# A nanobody against the β-sheet face of a Streptomyces sensor histidine kinase

The target, a sensor histidine kinase from Streptomyces (possibly a single domain of it): MDGGRVRGHAAVPVELDLRLPSERVPERLEVAAYYVTSECLTNAAKHAHARVVQVAARVRDDVLELTVRDDGVGGADPGRGSGLIGLIDRVEAIGGKLAVGSPPGEGTTVDVRLPLAGSSPGL

The starting nanobody: EVQLVESGGGVVQPGGSLRLSCVASRISISDSIMAWYRQTPGNQRDWLATISSLGTTYYADSVKGRFTVSRDNAKNTVYLQMNSLRPEDTALYYCRDLTRDYWGQGTLVTVSS

The predicted pose of the binder on its target:
Amino acid sequence: MDGGRVRGHAAVPVELDLRLPSERVPERLEVAAYYVTSECLTNAAKHAHARVVQVAARVRDDVLELTVRDDGVGGADPGRGSGLIGLIDRVEAIGGKLAVGSPPGEGTTVDVRLPLAGSSPGL
Amino acid sequence: EVQLVESGGGVVQPGGSLRLSCVASRISISDSIMAWYRQTPGNQRDWLATISSLGTTYYADSVKGRFTVSRDNAKNTVYLQMNSLRPEDTALYYCRDLTRDYWGQGTLVTVSS
Repeated sequence: MDGGRVRGHAAVPVELDLRLPSERVPERLEVAAYYVTSECLTNAAKHAHARVVQVAARVRDDVLELTVRDDGVGGADPGRGSGLIGLIDRVEAIGGKLAVGSPPGEGTTVDVRLPLAGSSPGL
Repeated sequence: EVQLVESGGGVVQPGGSLRLSCVASRISISDSIMAWYRQTPGNQRDWLATISSLGTTYYADSVKGRFTVSRDNAKNTVYLQMNSLRPEDTALYYCRDLTRDYWGQGTLVTVSS
């Protein structure tokens, strides 16, 4: 996962807190996590005018948990034709769940949970 | 119809502690990203803390180390534990469901010596 790939005049700092067992995360979940993280970083750098992005990932209770937060302009809405619909569809296709909080002016937080034990939609 | 109701505010001495609660009705917050804000007279609401639907927490620098956000999804409730309170923490405190964009009505915290 490349959480540090940011481009532009001033790179957006990325703070990483990754607590992942590299050999225990199935490839399909790694691909989904990369997709979500890459899209969130792109949005933070190009659209949100964020000054920092925080990426946290861990495995807990057989669930891969990923949270990405930026301090940008916010205002992302999955129901209004934002890029978030594509993220939701990809996550749900593999049995996961995605939540977003993106109040205008307050940045964006994206939560993803991906059960390691297949397509359980669990908590 | 959907309501977020804060409670636990009150008057406390500097250095004291309070625990705020935010109980949701008519909607489950278990899948929501929740946050706490505060507002002083004449100012906009300041973000304090966010707790993700998975329990990951984020804090504003002004409260980091003193305030702790937590959740109990079985009780449909989010908490803000406030320790080492200062007069500057006097404000109206709001919870917010960031995912569905609902605000609570607020609970007043007064820290006075």

The site was an exposed face of β-strands and an adjoining loop. Small target residues, including Thr67, Ala99 and Thr109, lay among the charged Glu65, Arg69, Lys97, Asp111 and Arg113, while the loop carried Pro103 and Glu106. Both chains are numbered sequentially, with no antibody numbering scheme.

All the structures and binding outcomes described here were computed, and none was measured.

## CDR2 on the strands and CDR3 beside the loop

The first design made the substitution Y58F in CDR2, where the binder's Tyr58 lay against target Gln54, Thr67 and Arg69. With Y58F in place, the binder was predicted to outperform the starting nanobody. Phe58 kept the same neighbours, suggesting that the ring did the useful work and the hydroxyl was dispensable. This design became the parent, the best so far and the basis for further substitutions.

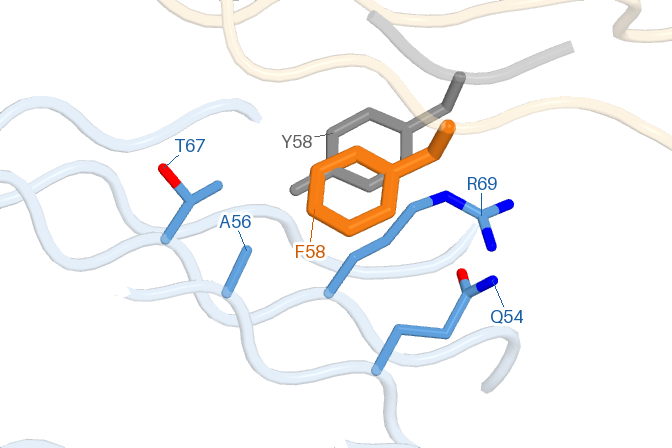
Y58F beside target Gln54, Ala56, Thr67 and Arg69, with the old side chain gray, the new one orange and target residues blue. Throughout, dashed lines are the polar contacts of just the one model drawn; the text follows the consensus of the predictions, so the two can differ.

T99Y changed a CDR3 threonine that, in this parent, only grazed target Ala99, Val100 and Gly101. The substitution greatly weakened predicted affinity. The variant could not be placed reliably, but a tyrosine may simply have been too large so near the strand.

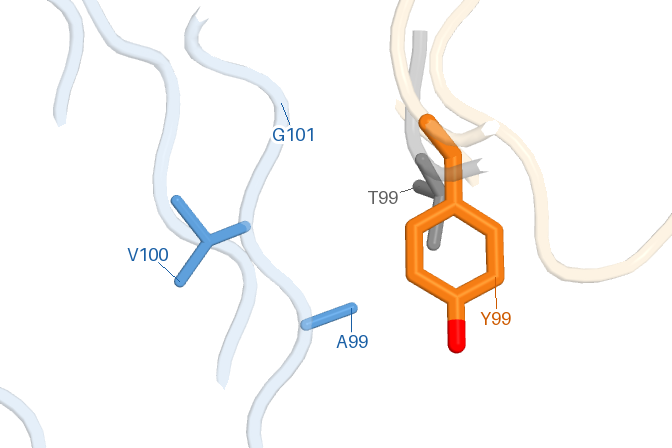
T99Y beside target Ala99, Val100 and Gly101.

L98A shortened the adjacent CDR3 leucine, which rested on target Gly101 and Pro103. In this mutant, modelled binding was diminished. Ala98 still reached Pro103 but not Gly101, and binder Ile33 lost its packing with target Ala99. Binder Leu54 gained contact with target Asp111, and binder Thr99 a hydrogen bond to the backbone of target Val100, but these apparently did not repay the lost nonpolar surface.

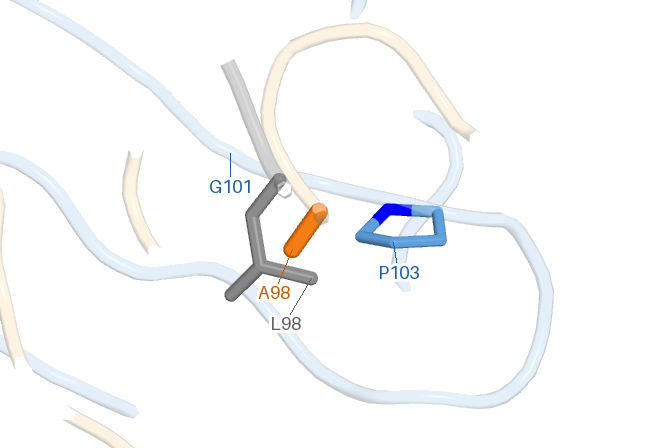
L98A beside target Gly101 and Pro103.

## The strands around Asp111 and Thr67

The next design combined S30G, S53D and R96E, one in each CDR. Ser30 had brushed target Arg113, and Ser53 had hydrogen-bonded to target Asp111 through backbone and side chain. Arg96 had lain on target Pro103 and formed a salt bridge with Glu106. With these substitutions, the modelled complex seemed more loosely bound. Its pose was uncertain, although placing carboxylates beside Asp111 and Glu106 made repulsion a plausible cause.

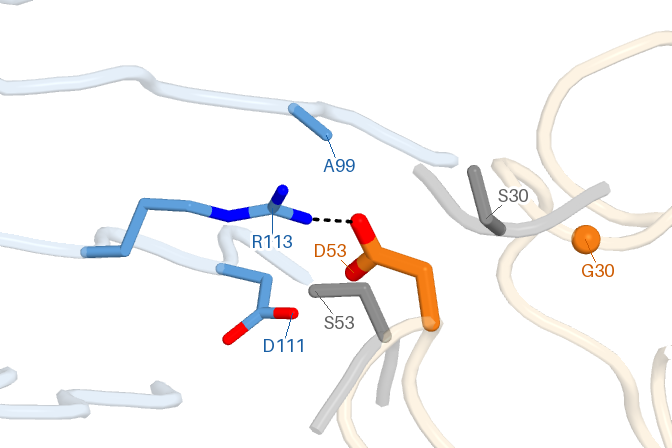
S53D and S30G with target Ala99, Asp111 and Arg113.

S52K, S53N and G55D all fell in CDR2. Ser52 had hydrogen-bonded to target Glu65 and Ser53 to target Asp111, while Gly55 had no lasting contact. Together they made predicted binding much weaker, and no dependable pose emerged. The loop may have needed short side chains to lie close against the sheet, though the three effects could not be separated.

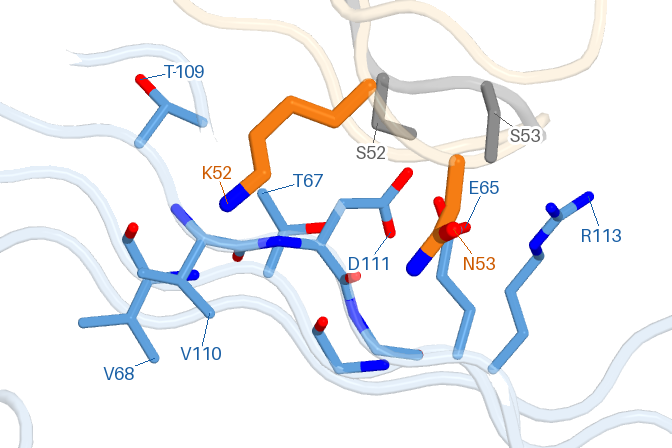
S52K and S53N laid onto the parent's pose, with the target strands from Glu65 to Val68 and Thr109 to Arg113.

T56V replaced a hydroxyl with a methyl group on a CDR2 residue that leaned on target Thr67. The variant's predicted grip was about as tight as before. Val56 also reached target Ala56, and binder Ser52 gained a hydrogen bond to Thr67, but binder Ile33 lost contact with target Ala99. The changes may have offset one another, and the parent kept its threonine.

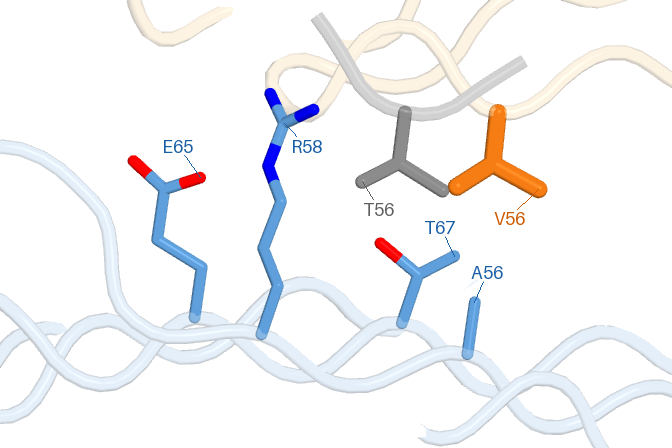
T56V beside target Ala56, Arg58, Glu65 and Thr67.

I33Y, G55S and T56R came next. Ile33, in CDR1, had covered target Ala99, Val100, Thr109 and Asp111; binder Gly55 had no steady partner, and Thr56 met target Thr67. With all three in place, the binder was predicted to fall far short of the parent. There was no trustworthy pose to inspect, but every substitution added bulk, which may have crowded the sheet.

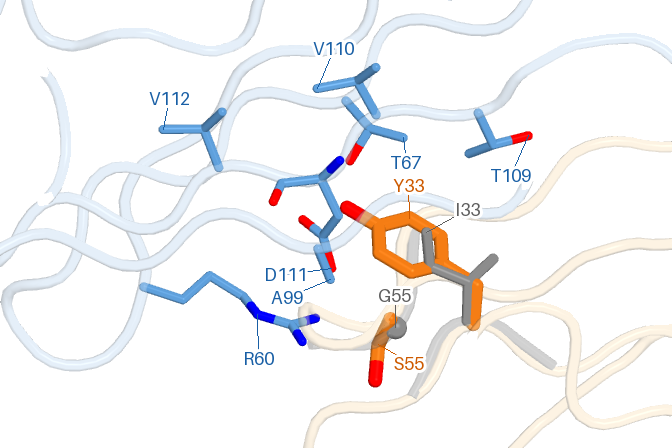
I33Y and G55S laid onto the parent's pose, near target Arg60, Thr67, Ala99, Thr109 and Asp111.

Another design joined L54W in CDR2 with L98S and T99V in CDR3. Leu54 had packed against target Glu65 and Arg113, its backbone hydrogen-bonding to Arg60 and Glu65. Binder Leu98 had rested on target Gly101 and Pro103, while Thr99 skimmed the target from Ala99 to Gly101. The combination greatly improved predicted affinity, and all three joined Y58F in the parent.

Trp54 spread across target Ala56, Arg58, Glu65, Leu66 and Thr67, with hydrogen bonds to Thr67 and Asp111. Binder Ser98 stayed on target Pro103 and added a hydrogen bond to Glu106, whereas Val99 touched as lightly as the threonine had. A broad indole suits an open sheet, where it can cover small residues and the aliphatic stems of charged ones. That made Trp54 a likely contributor, but it was never tested alone.

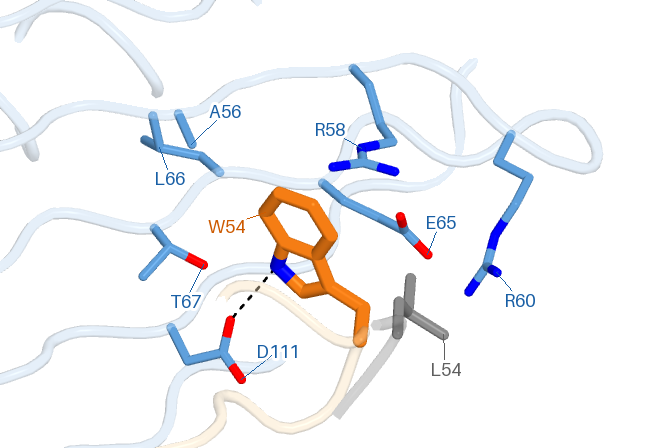
L54W among target Ala56, Arg58, Arg60, Glu65, Leu66, Thr67 and Asp111.

## The Glu106 loop and the CDR1 edge

T50E, S52R and S98D put charges at three neutral positions. In the new parent, Thr50 and Ser98 both hydrogen-bonded to target Glu106, Ser98 also met target Pro103, and Ser52 just reached target Thr67 and Asp111. The mutant's computed binding was sharply diminished, and its pose was unresolved. Turning the hydroxyl partners of Glu106 into acids probably exchanged hydrogen bonds for repulsion, and the arginine may have been hard to accommodate.

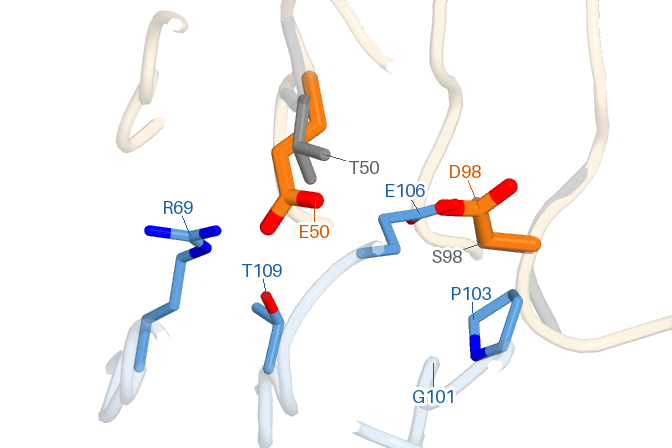
S98D and T50E laid onto the parent's pose, with target Arg69, Gly101, Pro103, Glu106 and Thr109.

I29V trimmed a CDR1 residue that made no persistent contact with the target. With I29V, the complex seemed more loosely bound in the prediction. Val29 had no steady contact either, so the interface did not explain the result; the isoleucine may have supported the loop from within.

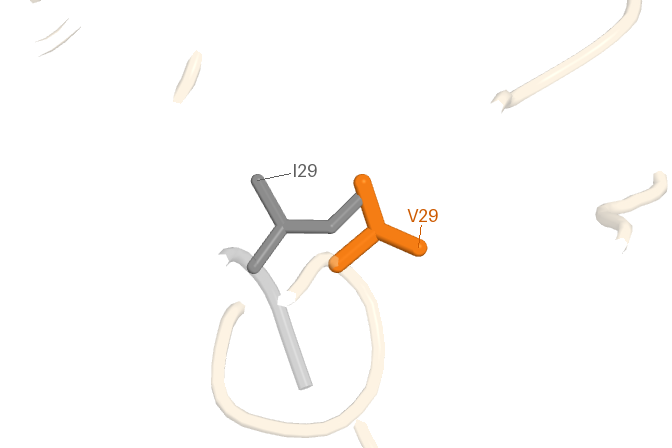
I29V, with no target residue near enough to be drawn.

D31L, S52Y and S98D were then tried together. Binder Asp31 had formed a salt bridge with target Arg113, Ser52 had grazed target Thr67 and Asp111, and Ser98 had engaged target Pro103 and Glu106. The set made modelled binding far weaker. Without a reliable pose, the lost charge pair, the bulky tyrosine and an acid facing Glu106 all remained possible reasons.

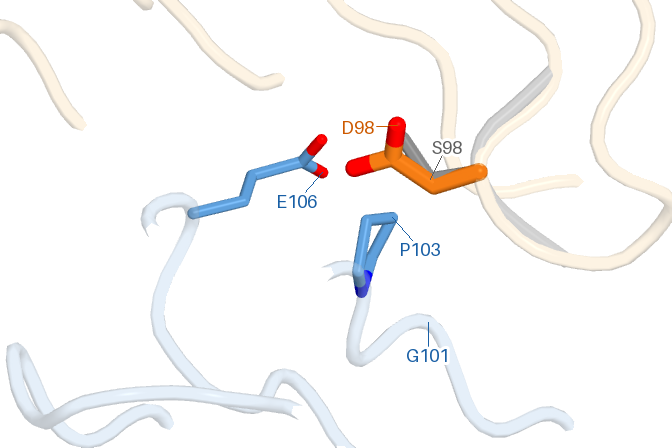
S98D laid onto the parent's pose, beside target Gly101, Pro103 and Glu106.

I33L, A35S and S52M left the charges unchanged. Ile33 had sat over target Ala99, Val100, Thr109 and Asp111, while Ala35 lightly touched target Glu106 and Ser52 did the same to target Thr67 and Asp111. This variant's predicted grip was much looser than before, and it could not be positioned with confidence. Shape was a possible cause, since leucine branches differently from isoleucine and methionine is much longer than serine.

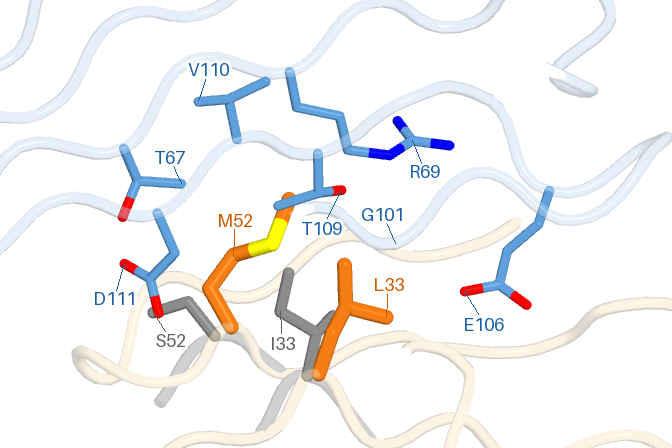
I33L and S52M laid onto the parent's pose, near target Thr67, Arg69, Glu106, Thr109 and Asp111.

## Packing across the sheet and at Pro103

S30L, D31S and F58D altered both CDR1 and CDR2. Ser30 had brushed target Arg113, Asp31 had paired with the same arginine, and Phe58 had covered target Gln54, Thr67 and Arg69. With these in place, the binder was expected to underperform the parent by a wide margin. No clear pose emerged. Any attraction between Asp58 and target Arg69 presumably fell short of replacing the ring and the CDR1 salt bridge.

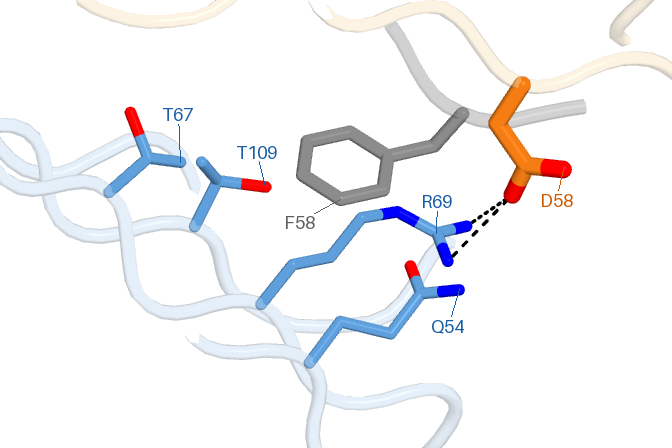
F58D beside target Gln54, Thr67, Arg69 and Thr109.

R96F replaced the CDR3 arginine that lay against target Pro103. It severely weakened computed affinity. Phe96 still packed on the proline, but binder Tyr37 and Ser98 lost their hydrogen bonds to target Glu106, and binder Thr56 came away from target Thr67. The arginine's charge may have helped to hold Glu106 among its partners, even without a direct salt bridge in this parent.

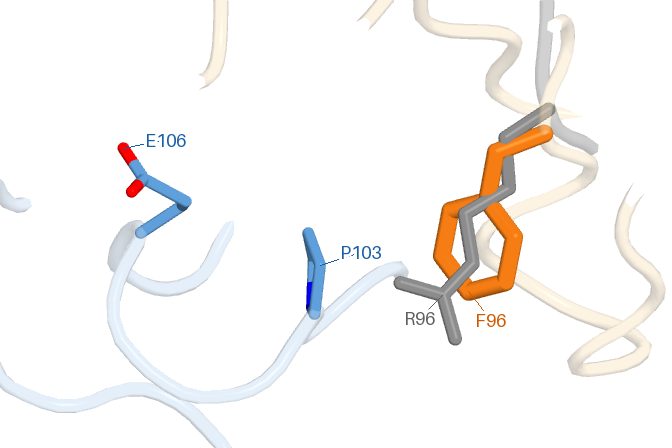
R96F beside target Pro103 and Glu106.

I33Y, T50N and T56P followed. Ile33 had covered the target patch around Val100 and Thr109, Thr50 had bonded to target Glu106, and Thr56 had leaned on target Thr67. Predicted binding of this mutant was greatly diminished.

Tyr33 packed on target Gly101 and Thr109 and hydrogen-bonded to the backbone of Gly101 and Ser102. Asn50 kept the bond to target Glu106, and Pro56 touched target Ala56 and Thr67. Binder Ser52 even gained packing and a hydrogen bond with Thr67, and Trp54 reached target Ala57. These gains did not account for the outcome. Loss of the isoleucine's own packing, or strain from proline in CDR2, may have outweighed them.

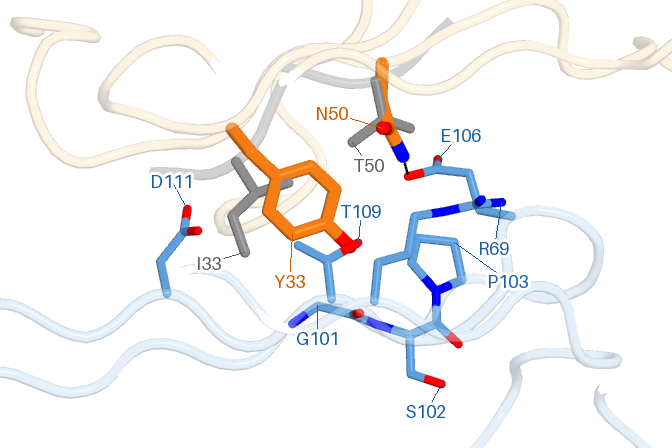
I33Y and T50N with target Arg69, Gly101, Ser102, Pro103, Glu106, Thr109 and Asp111.

T56V was tried again, now in the parent carrying Trp54, where Thr56 still rested on target Thr67. With T56V, the modelled complex seemed more tightly bound, and this design became the parent. As before, Val56 touched target Ala56 and Thr67, and binder Ser52 gained a hydrogen bond to Thr67. This time Ser52 also packed against Thr67, and binder Trp54 extended to target Ala57. The valine probably completed a nonpolar patch with the tryptophan, which would explain why it had made little difference beside leucine.

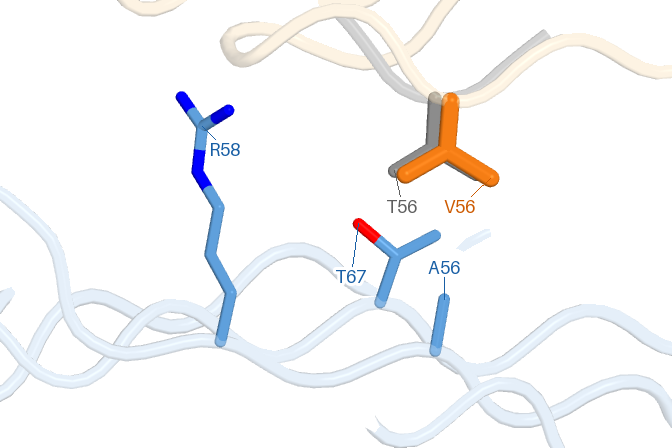
T56V beside target Ala56, Arg58 and Thr67.

D31E, I33G and S98A were made on that parent. Asp31 had formed salt bridges with target Lys97 and Arg113, Ile33 had packed on target Val100, Thr109 and Asp111, and Ser98 had engaged target Pro103 and Glu106. The substitutions made predicted binding much weaker and left the pose in doubt. Glutamate preserved the charge, so the missing isoleucine side chain and serine hydroxyl seemed the likelier causes, although neither was isolated.

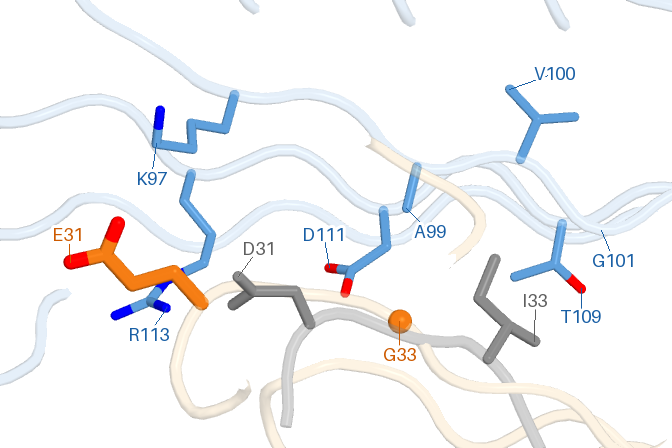
I33G and D31E with target Lys97, Ala99, Val100, Gly101, Thr109, Asp111 and Arg113.

## The whole interface

The best design carried L54W, T56V, Y58F, L98S and T99V. It was predicted to bind far better than the starting nanobody, and its interface was modelled with confidence.

Its sequence: EVQLVESGGGVVQPGGSLRLSCVASRISISDSIMAWYRQTPGNQRDWLATISSWGVTFYADSVKGRFTVSRDNAKNTVYLQMNSLRPEDTALYYCRDSVRDYWGQGTLVTVSS

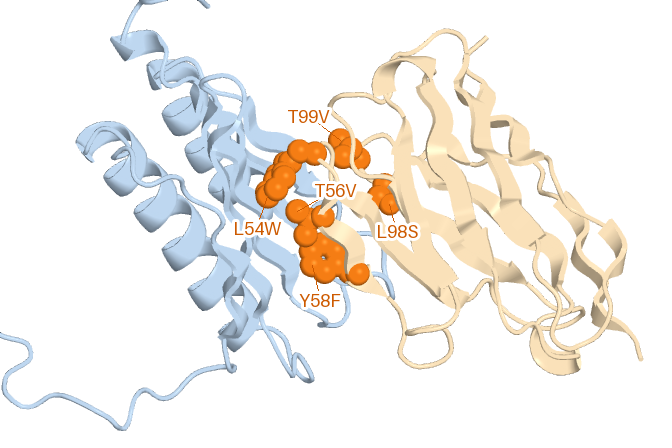
The final complex, with the target pale blue, the binder pale orange and side chains that differ from the start as orange spheres.

The predictions favored a binder that laid a nonpolar CDR2 surface over the strands around target Ala56 and Thr67, with tryptophan at 54, valine at 56 alongside it, and phenylalanine at 58. Small serines at binder positions 52 and 53 supplied hydrogen bonds to target Thr67 and Asp111. In CDR1, the favored designs kept Ile33 on the sheet, Asp31 facing target Lys97 and Arg113, and Ile29 despite its lack of steady contact.

At the target's loop, the predictions favored hydroxyl groups around Glu106, provided by binder Tyr37, Thr50 and Ser98, and arginine over phenylalanine at binder position 96. The framework also took part, with Trp47 against target Arg69 and Glu106, and Asp61 paired with target Arg51.

Single substitutions argued against tyrosine at binder position 99, alanine in place of leucine at 98, and valine at 29. Combined substitutions argued, less certainly, against acids facing target Glu106 or Asp111, large side chains at binder position 52, and the loss of Ile33 or the ring at 58.